# Charge and shape at the loops of a phosphatidylethanolamine-binding protein

A surface made mostly of loops poses an awkward recognition problem. Charged side chains, exposed backbone groups, prolines and aromatic rings lie side by side, and a partner must cover the nonpolar parts while compensating any polar group it strips of water. The phosphatidylethanolamine-binding protein from Streptosporangiales presents such a site.

Target sequence: MTTQMELRSAAFDDHTLIPREYSHQAGDVSPPLEWSGVPDEAAELVLVCEDPDAPTGTFTHWLLAGIPPETEGVGPGEQPAEAVAGRNDYGSAGYGGPHPPAGDEPHRYFFRLLALSEPSDLAPGFSAADLDEAVEEKVMATGTLVGTYGR

The binder is a helical miniprotein of 70 residues that approaches with its second and third helices and its C-terminal loop.

Starting sequence: SILEIIKKLIEIALEKHPEKKGSLERFLKNAKEEYEKLKKKGASEEELKSELEGLVKVIIIFIEEGNIPG

Modelled complex:
Amino acid sequence: MTTQMELRSAAFDDHTLIPREYSHQAGDVSPPLEWSGVPDEAAELVLVCEDPDAPTGTFTHWLLAGIPPETEGVGPGEQPAEAVAGRNDYGSAGYGGPHPPAGDEPHRYFFRLLALSEPSDLAPGFSAADLDEAVEEKVMATGTLVGTYGR
Amino acid sequence: SILEIIKKLIEIALEKHPEKKGSLERFLKNAKEEYEKLKKKGASEEELKSELEGLVKVIIIFIEEGNIPG
């Protein structure tokens, strides 16, 4: 049974617009996030951002693993020193902001926090597929925040 | 073949947006690596084809707009 954590942003409310300053065009600065409800037994937190509305299906914007379980959030553009960044679908490590095709309805950007029962052991530059394998059967809690963005 | 189509679309993209070569090449390198991982994990021929068709769509949008959609 998976426990639900809370995931929030000081910059936008759930299911509302992500400010332009966190977009790809504005320079790929990650939004501030805060969370609560991490189980005491958690060994690691993983943070991801995905757009399922992209032309190719799901576009990975952010993969962050190795976050200490006592961590309660990240500020704008911040990566915890202990954390390990994976490769987003722009081909860069870390956060790449929204850039949906001009004229599309706003896309949904799913930020997900995962609490793992044991370490993922992911190395810098890991892929979304590497993450899926590494977290399989280890996820004990999740939290979701949805932002939207359109051009 | 679909791979030949992709190669031609990449040529067109680089001709039209030469200043965006770096960003396109980073995206393509990552896409190739992900495709090869899917093959090694035993993805079906249909799944692999779908990945290449998605790549075609992205490159066409890049040709039109000069940026990777996401």

Binding has not been measured, and all structures and effects described here are a model's predictions. Each trial alters the current lead, the best design so far, and is judged against it. Residues belong to the binder unless identified as the target's.

## 1. F27V and N30E

Both substitutions lie in helix 2. F27 grazes target D89 and Y90, while N30 hydrogen-bonds to target R87 and rests against it and target G91.

Computed binding goes down, and the starting design is kept. The variant cannot be placed reliably on the target. The loss of aromatic bulk or the exchange of an amide for a charge could be responsible.

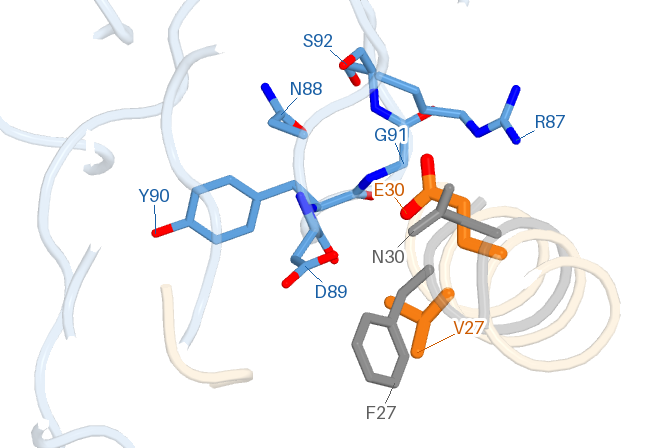
N30E and F27V laid onto the earlier pose beside target R87, D89, Y90 and G91, with old side chains in gray, new ones in orange and target residues in blue. Throughout, dashed lines are the polar contacts of just the one model drawn; a bond that most other predictions lack is treated as absent in the text.

## 2. R26E and L55Q

R26, in helix 2, skims target Y90, G91 and S92. L55, in helix 3, just reaches target T56.

The pair is predicted to be deleterious and is set aside. No dependable binding geometry emerges. The charge reversal may be unwelcome near target D89, or glutamine may serve poorly in a nonpolar position, but the effects cannot be separated.

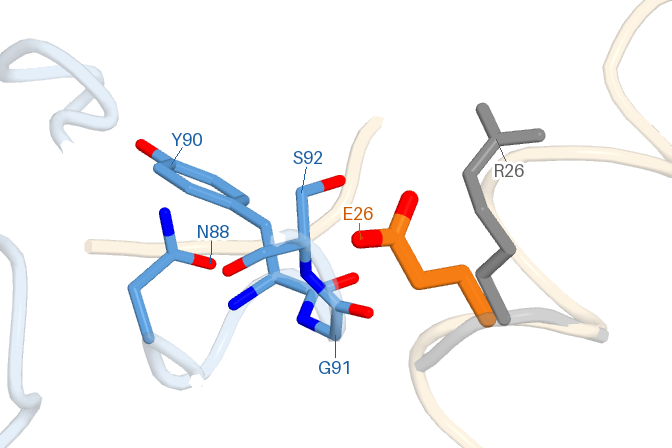
R26E superimposed on the earlier pose, near target Y90, G91 and S92.

## 3. S50K and N67E

S50, in helix 3, has no persistent partner on the target. N67, in the terminal loop, lies against target H99.

Computed binding falls, so the lead is unchanged. With the variant's position uncertain, contacts cannot show whether the cost comes from one new charge or from the combination.

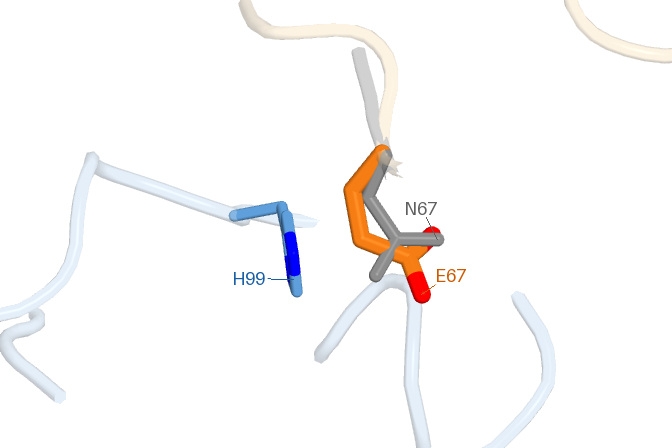
N67E laid onto the earlier pose, next to target H99.

## 4. E34K

E34 projects from helix 2 and makes only glancing contact with target R87, S127 and A129. The substitution reverses its charge.

Computed binding goes up, and E34K enters the current lead. K34 forms a salt bridge with target D89. The likely explanation is that an acid with no firm partner has given way to a flexible cation able to reach a target carboxylate.

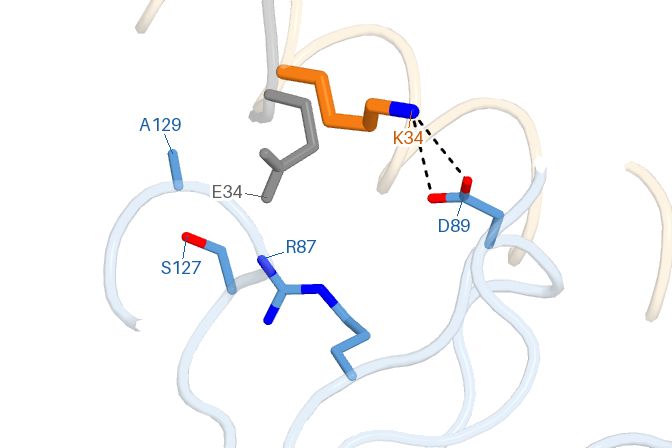
E34K with target R87, D89, S127 and A129.

## 5. E65K and I68R

E65, in helix 3, forms a salt bridge with target R151. I68, in the loop, nestles against the rings of target F59 and Y90.

The combination is predicted to be strongly deleterious and is discarded. Its bound arrangement is unresolved, though chemistry suggests a cost for each substitution. Lysine would face the like charge of target R151, and arginine would bring a charge into a hydrophobic contact.

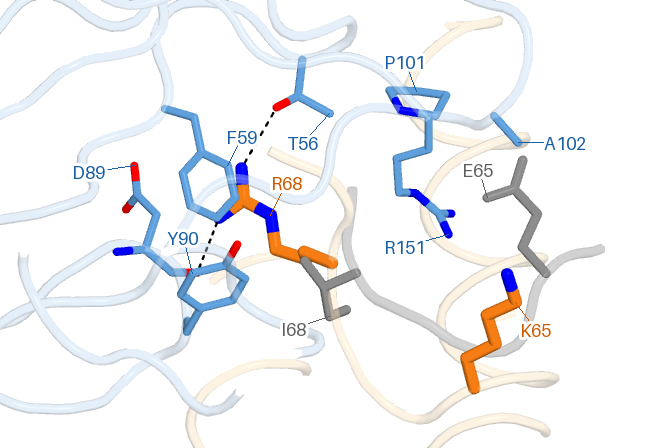
I68R and E65K with target F59, Y90 and R151.

## 6. F27R and E65W

This trial replaces F27, at the fringe of target D89 and Y90, and E65, the partner of target R151.

Computed binding drops sharply, and neither substitution is kept. The model settles on no trustworthy complex. Tryptophan cannot preserve the salt bridge, and arginine may disturb packing around helix 2, so either could contribute.

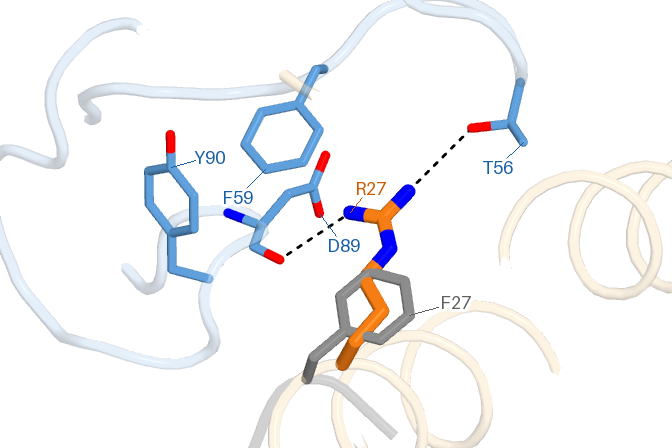
F27R among target T56, F59, D89 and Y90.

## 7. E65D and N67E

The acid paired with target R151 is shortened by a methylene group, and N67, which leans on target H99, becomes glutamate.

The pair is predicted to be beneficial, and both join K34 in the current lead. D65 retains the salt bridge and E67 still lies against target H99, although P69 loses its contact with target P55. These contacts do not explain the gain. N67E also appeared in the unfavorable pair of trial 3, so its own contribution remains unknown.

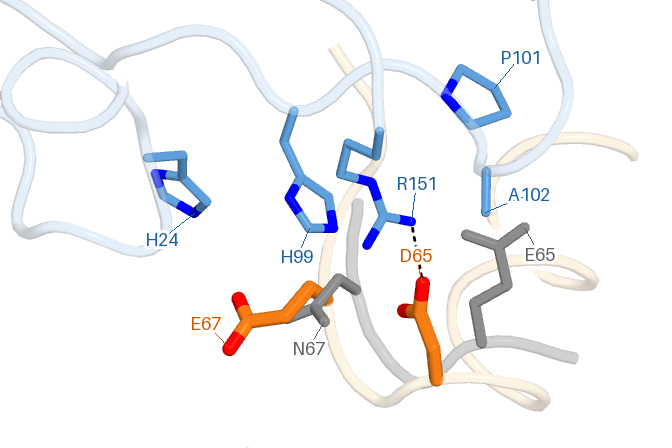
E65D and N67E with target H24, H99 and R151.

## 8. D65W

Here the aspartate that pairs with target R151 is exchanged for a large, neutral aromatic residue, with no accompanying substitution.

Computed binding goes down, and D65 stays. W65 merely brushes target A102 and R151, apparently supplying too little packing to repay the lost salt bridge. A preference for an acid fits every variant tried at this position.

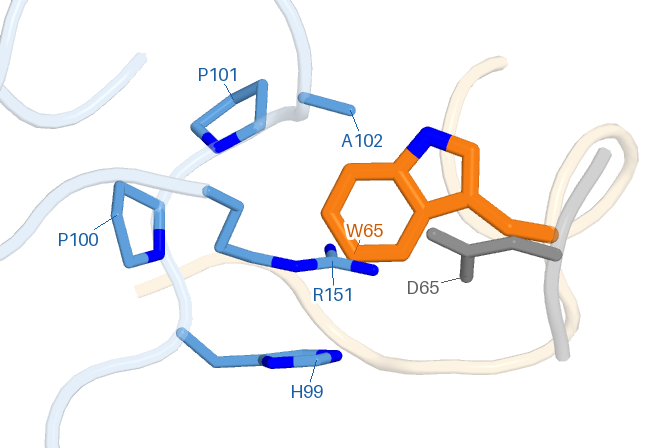
D65W beside target H99, A102 and R151.

## 9. N30K

In the current lead, N30 hydrogen-bonds to target R87 and D89 and sits against target G91.

The result is a large fall in computed binding, so asparagine is retained. K30 forms a salt bridge with target D89, but K34 loses its hold on that residue and E33 loses its salt bridge with target R87. K34 instead hydrogen-bonds to the backbone of target T56, while K57 gains packing with target P101 and a salt bridge with target D104. The lysines at 30 and 34 may compete for the same carboxylate: a new ion pair must be weighed against those it displaces.

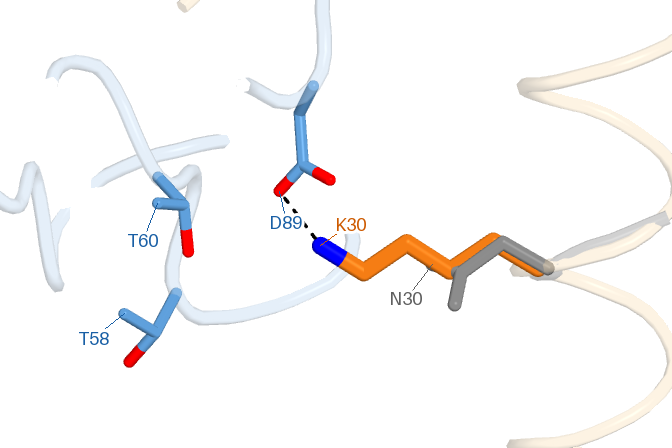
N30K near target T58, T60 and D89, with the old binder laid onto the new pose.

## 10. R26Q and G70H

R26 now rests on target G91. G70, the C-terminal residue, uses its backbone to hydrogen-bond with the backbone of target H99 and with target Y109.

This pair is predicted to be highly deleterious and is dropped. No reliable pose is obtained. A side chain at position 70 may obstruct the close approach of the backbone, although R26Q could also carry a cost.

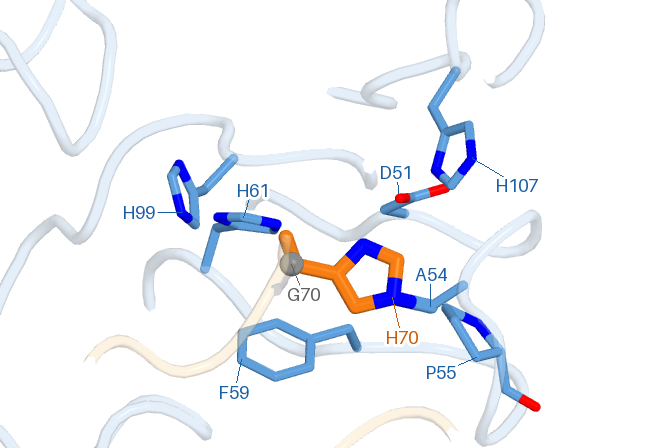
G70H amid target D51, F59, H61 and H99.

## 11. N30V and E67D

Valine replaces the amide that hydrogen-bonds to target R87 and D89, and the acid lying against target H99 is shortened.

Computed binding declines steeply, leaving the lead as it is. The variant's placement is unclear. Valine has no side-chain hydrogen-bonding groups and aspartate has less reach than glutamate, but neither explanation is tested alone.

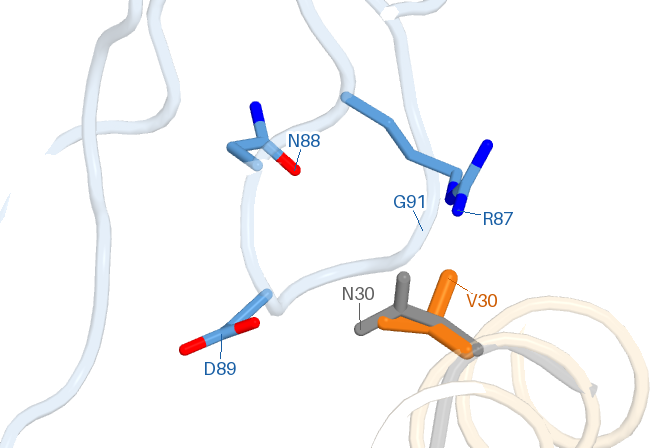
N30V laid onto the earlier pose, beside target R87, D89 and G91.

## 12. S23D and G70L

S23, in helix 2, lightly touches target Y90. G70 makes its backbone hydrogen bonds to target H99 and Y109.

A strongly deleterious effect is predicted, and the pair is not carried forward. The bound geometry is again uncertain. Both a polar and a nonpolar replacement of G70 now accompany large losses, which suggests limited room, though each came with another substitution.

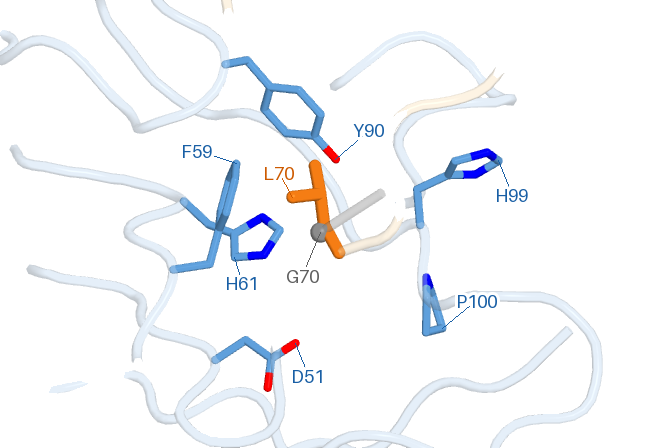
G70L surrounded by target D51, F59, H61, Y90 and H99.

## 13. K57I

K57, in helix 3, lies against the ring of target P55. Isoleucine offers a branched, wholly nonpolar side chain.

Computed binding goes down, and lysine stays. I57 meets the same proline, so the contacts leave the loss unexplained. Lysine's reach or charge may matter, given its pairing with target D104 in trial 9.

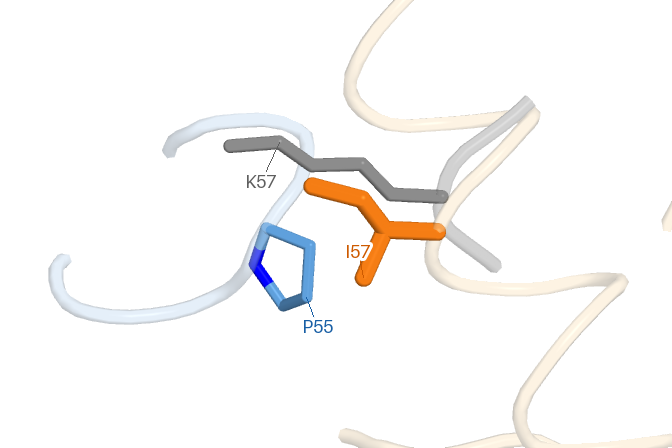
K57I next to target P55.

## 14. K34E and E46K

K34, which packs against target D89 and forms a salt bridge with it, reverts to glutamate. E46, in helix 3 and without a lasting target contact, undergoes the opposite reversal.

The exchange is predicted to be deleterious, and the lead stands. E34 only grazes target R87 and S127, and K46 finds no steady partner. N30 loses its hydrogen bond to target D89, while P69 regains contact with target P55. Net charge is unchanged, so this result and trial 4 together suggest that the location of the cation is what counts.

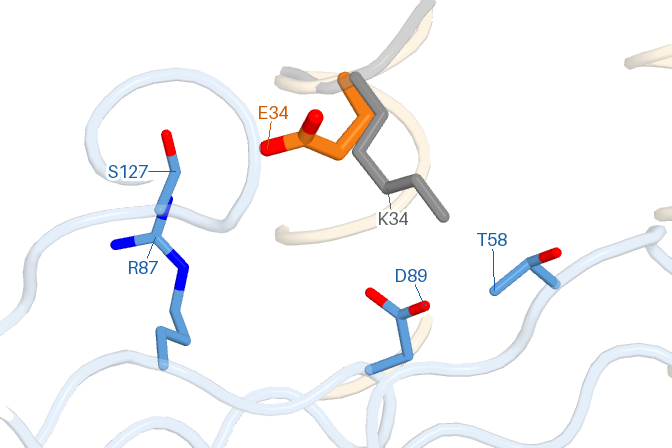
K34E with target R87, D89 and S127.

## 15. R26Y and E51F

R26 lies against target G91, whereas E51, in helix 3, makes no sustained contact with the target. Both become aromatic.

Computed binding rises sharply, and both substitutions enter the current lead. Y26 spreads across target R87, D89 and G91, while F51 and L55 pack against target T56. K34 gains hydrogen bonds to the backbone of target T56 and T58. N30 gives up its hydrogen bonds to target R87 and D89 and its packing with target G91. Broader coverage of the loops probably outweighs these losses, but the credit cannot be divided between the rings.

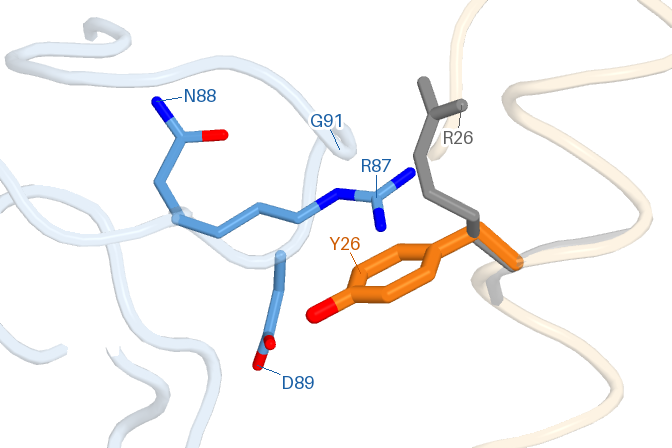
R26Y near target R87, D89 and G91, with the old binder laid onto the new pose.

## 16. G22E and S23N

These positions are neighbors in helix 2. G22 has no regular target partner, and S23 only skims target Y90.

Computed binding is essentially unchanged, so the lead is retained. N23 hydrogen-bonds to the backbone of target Y90, F27 meets target F59, and N30 recovers its hydrogen bond to target D89, which Y26 no longer packs against. The gains may be offset by that loss and by the cost of removing water from polar groups.

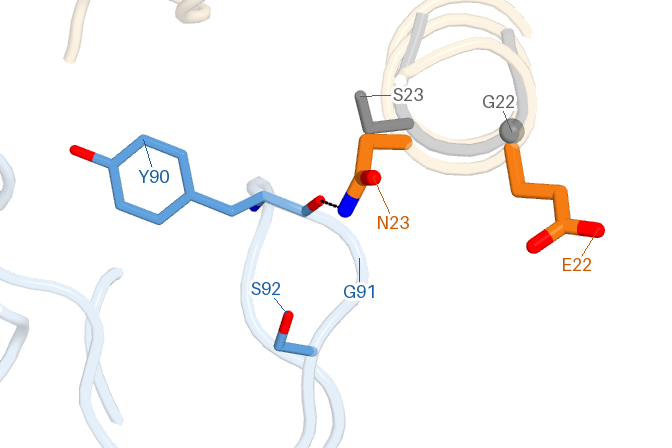
S23N and G22E with target Y90, G91 and S92.

## 17. N30Y and L55Y

In the current lead, N30 has only marginal contact with target D89, and L55 rests against target T56.

The paired tyrosines are predicted to be strongly deleterious and are not adopted. Y30 packs against target D89, but Y55 scarcely reaches target T56. The rings may crowd an already fitted surface, although the contacts alone do not account for so large a loss.

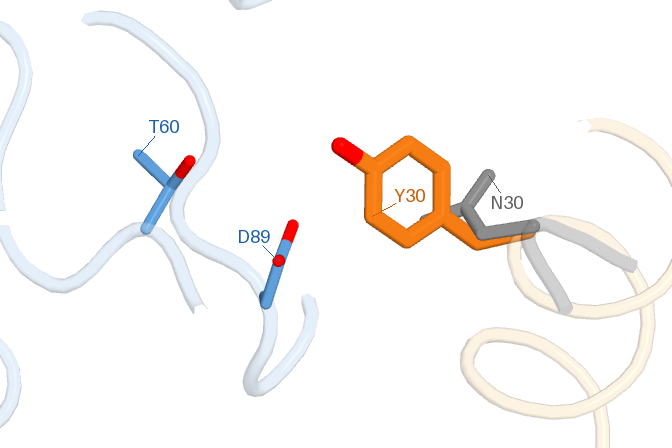
N30Y beside target T60 and D89.

## What this target wants from a binder

The best design is that of trial 15, which carries R26Y, E34K, E51F, E65D and N67E. Its computed binding is far above that of the starting design, and its interface is predicted with confidence.

Final sequence: SILEIIKKLIEIALEKHPEKKGSLEYFLKNAKEKYEKLKKKGASEEELKSFLEGLVKVIIIFIEDGEIPG

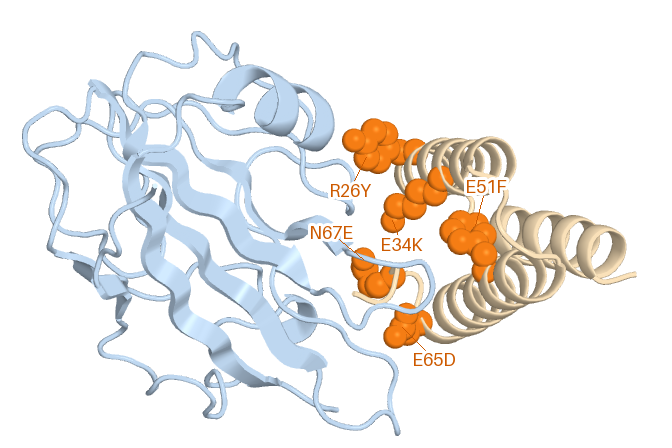
The whole final complex, with the target in pale blue, the binder in pale orange and the side chains that differ from the start as orange spheres.

On helix 2, the predictions favor lysine at 34, which pairs with target D89 in earlier leads and hydrogen-bonds to the backbone of target T56 and T58 in the final design. They also favor aromatic residues at 26 and 51, tested only together, covering target R87, D89 and G91 from helix 2 and target T56 from helix 3.

Further along helix 3, nonpolar L55, V58 and I61 meet target T56, P55 and P101, respectively. Lysine is preferred to isoleucine at 57, where it lies along both prolines and pairs with target D104. An acid is favored at 65, with D65 engaging target R151 and H99.

In the modelled terminal loop, E67 hydrogen-bonds to target H24 and rests against target H99, I68 covers target F59, and P69 meets target P101. The backbone of G70 hydrogen-bonds to target H99 and Y109.

The predictions argue against losing the acid at 65, returning an acid to 34, or adding a lysine at 30, where every variant lacking asparagine fares worse. With less certainty, because the substitutions came in pairs, they also discourage replacing F27, charging position 68 or adding bulk at 70.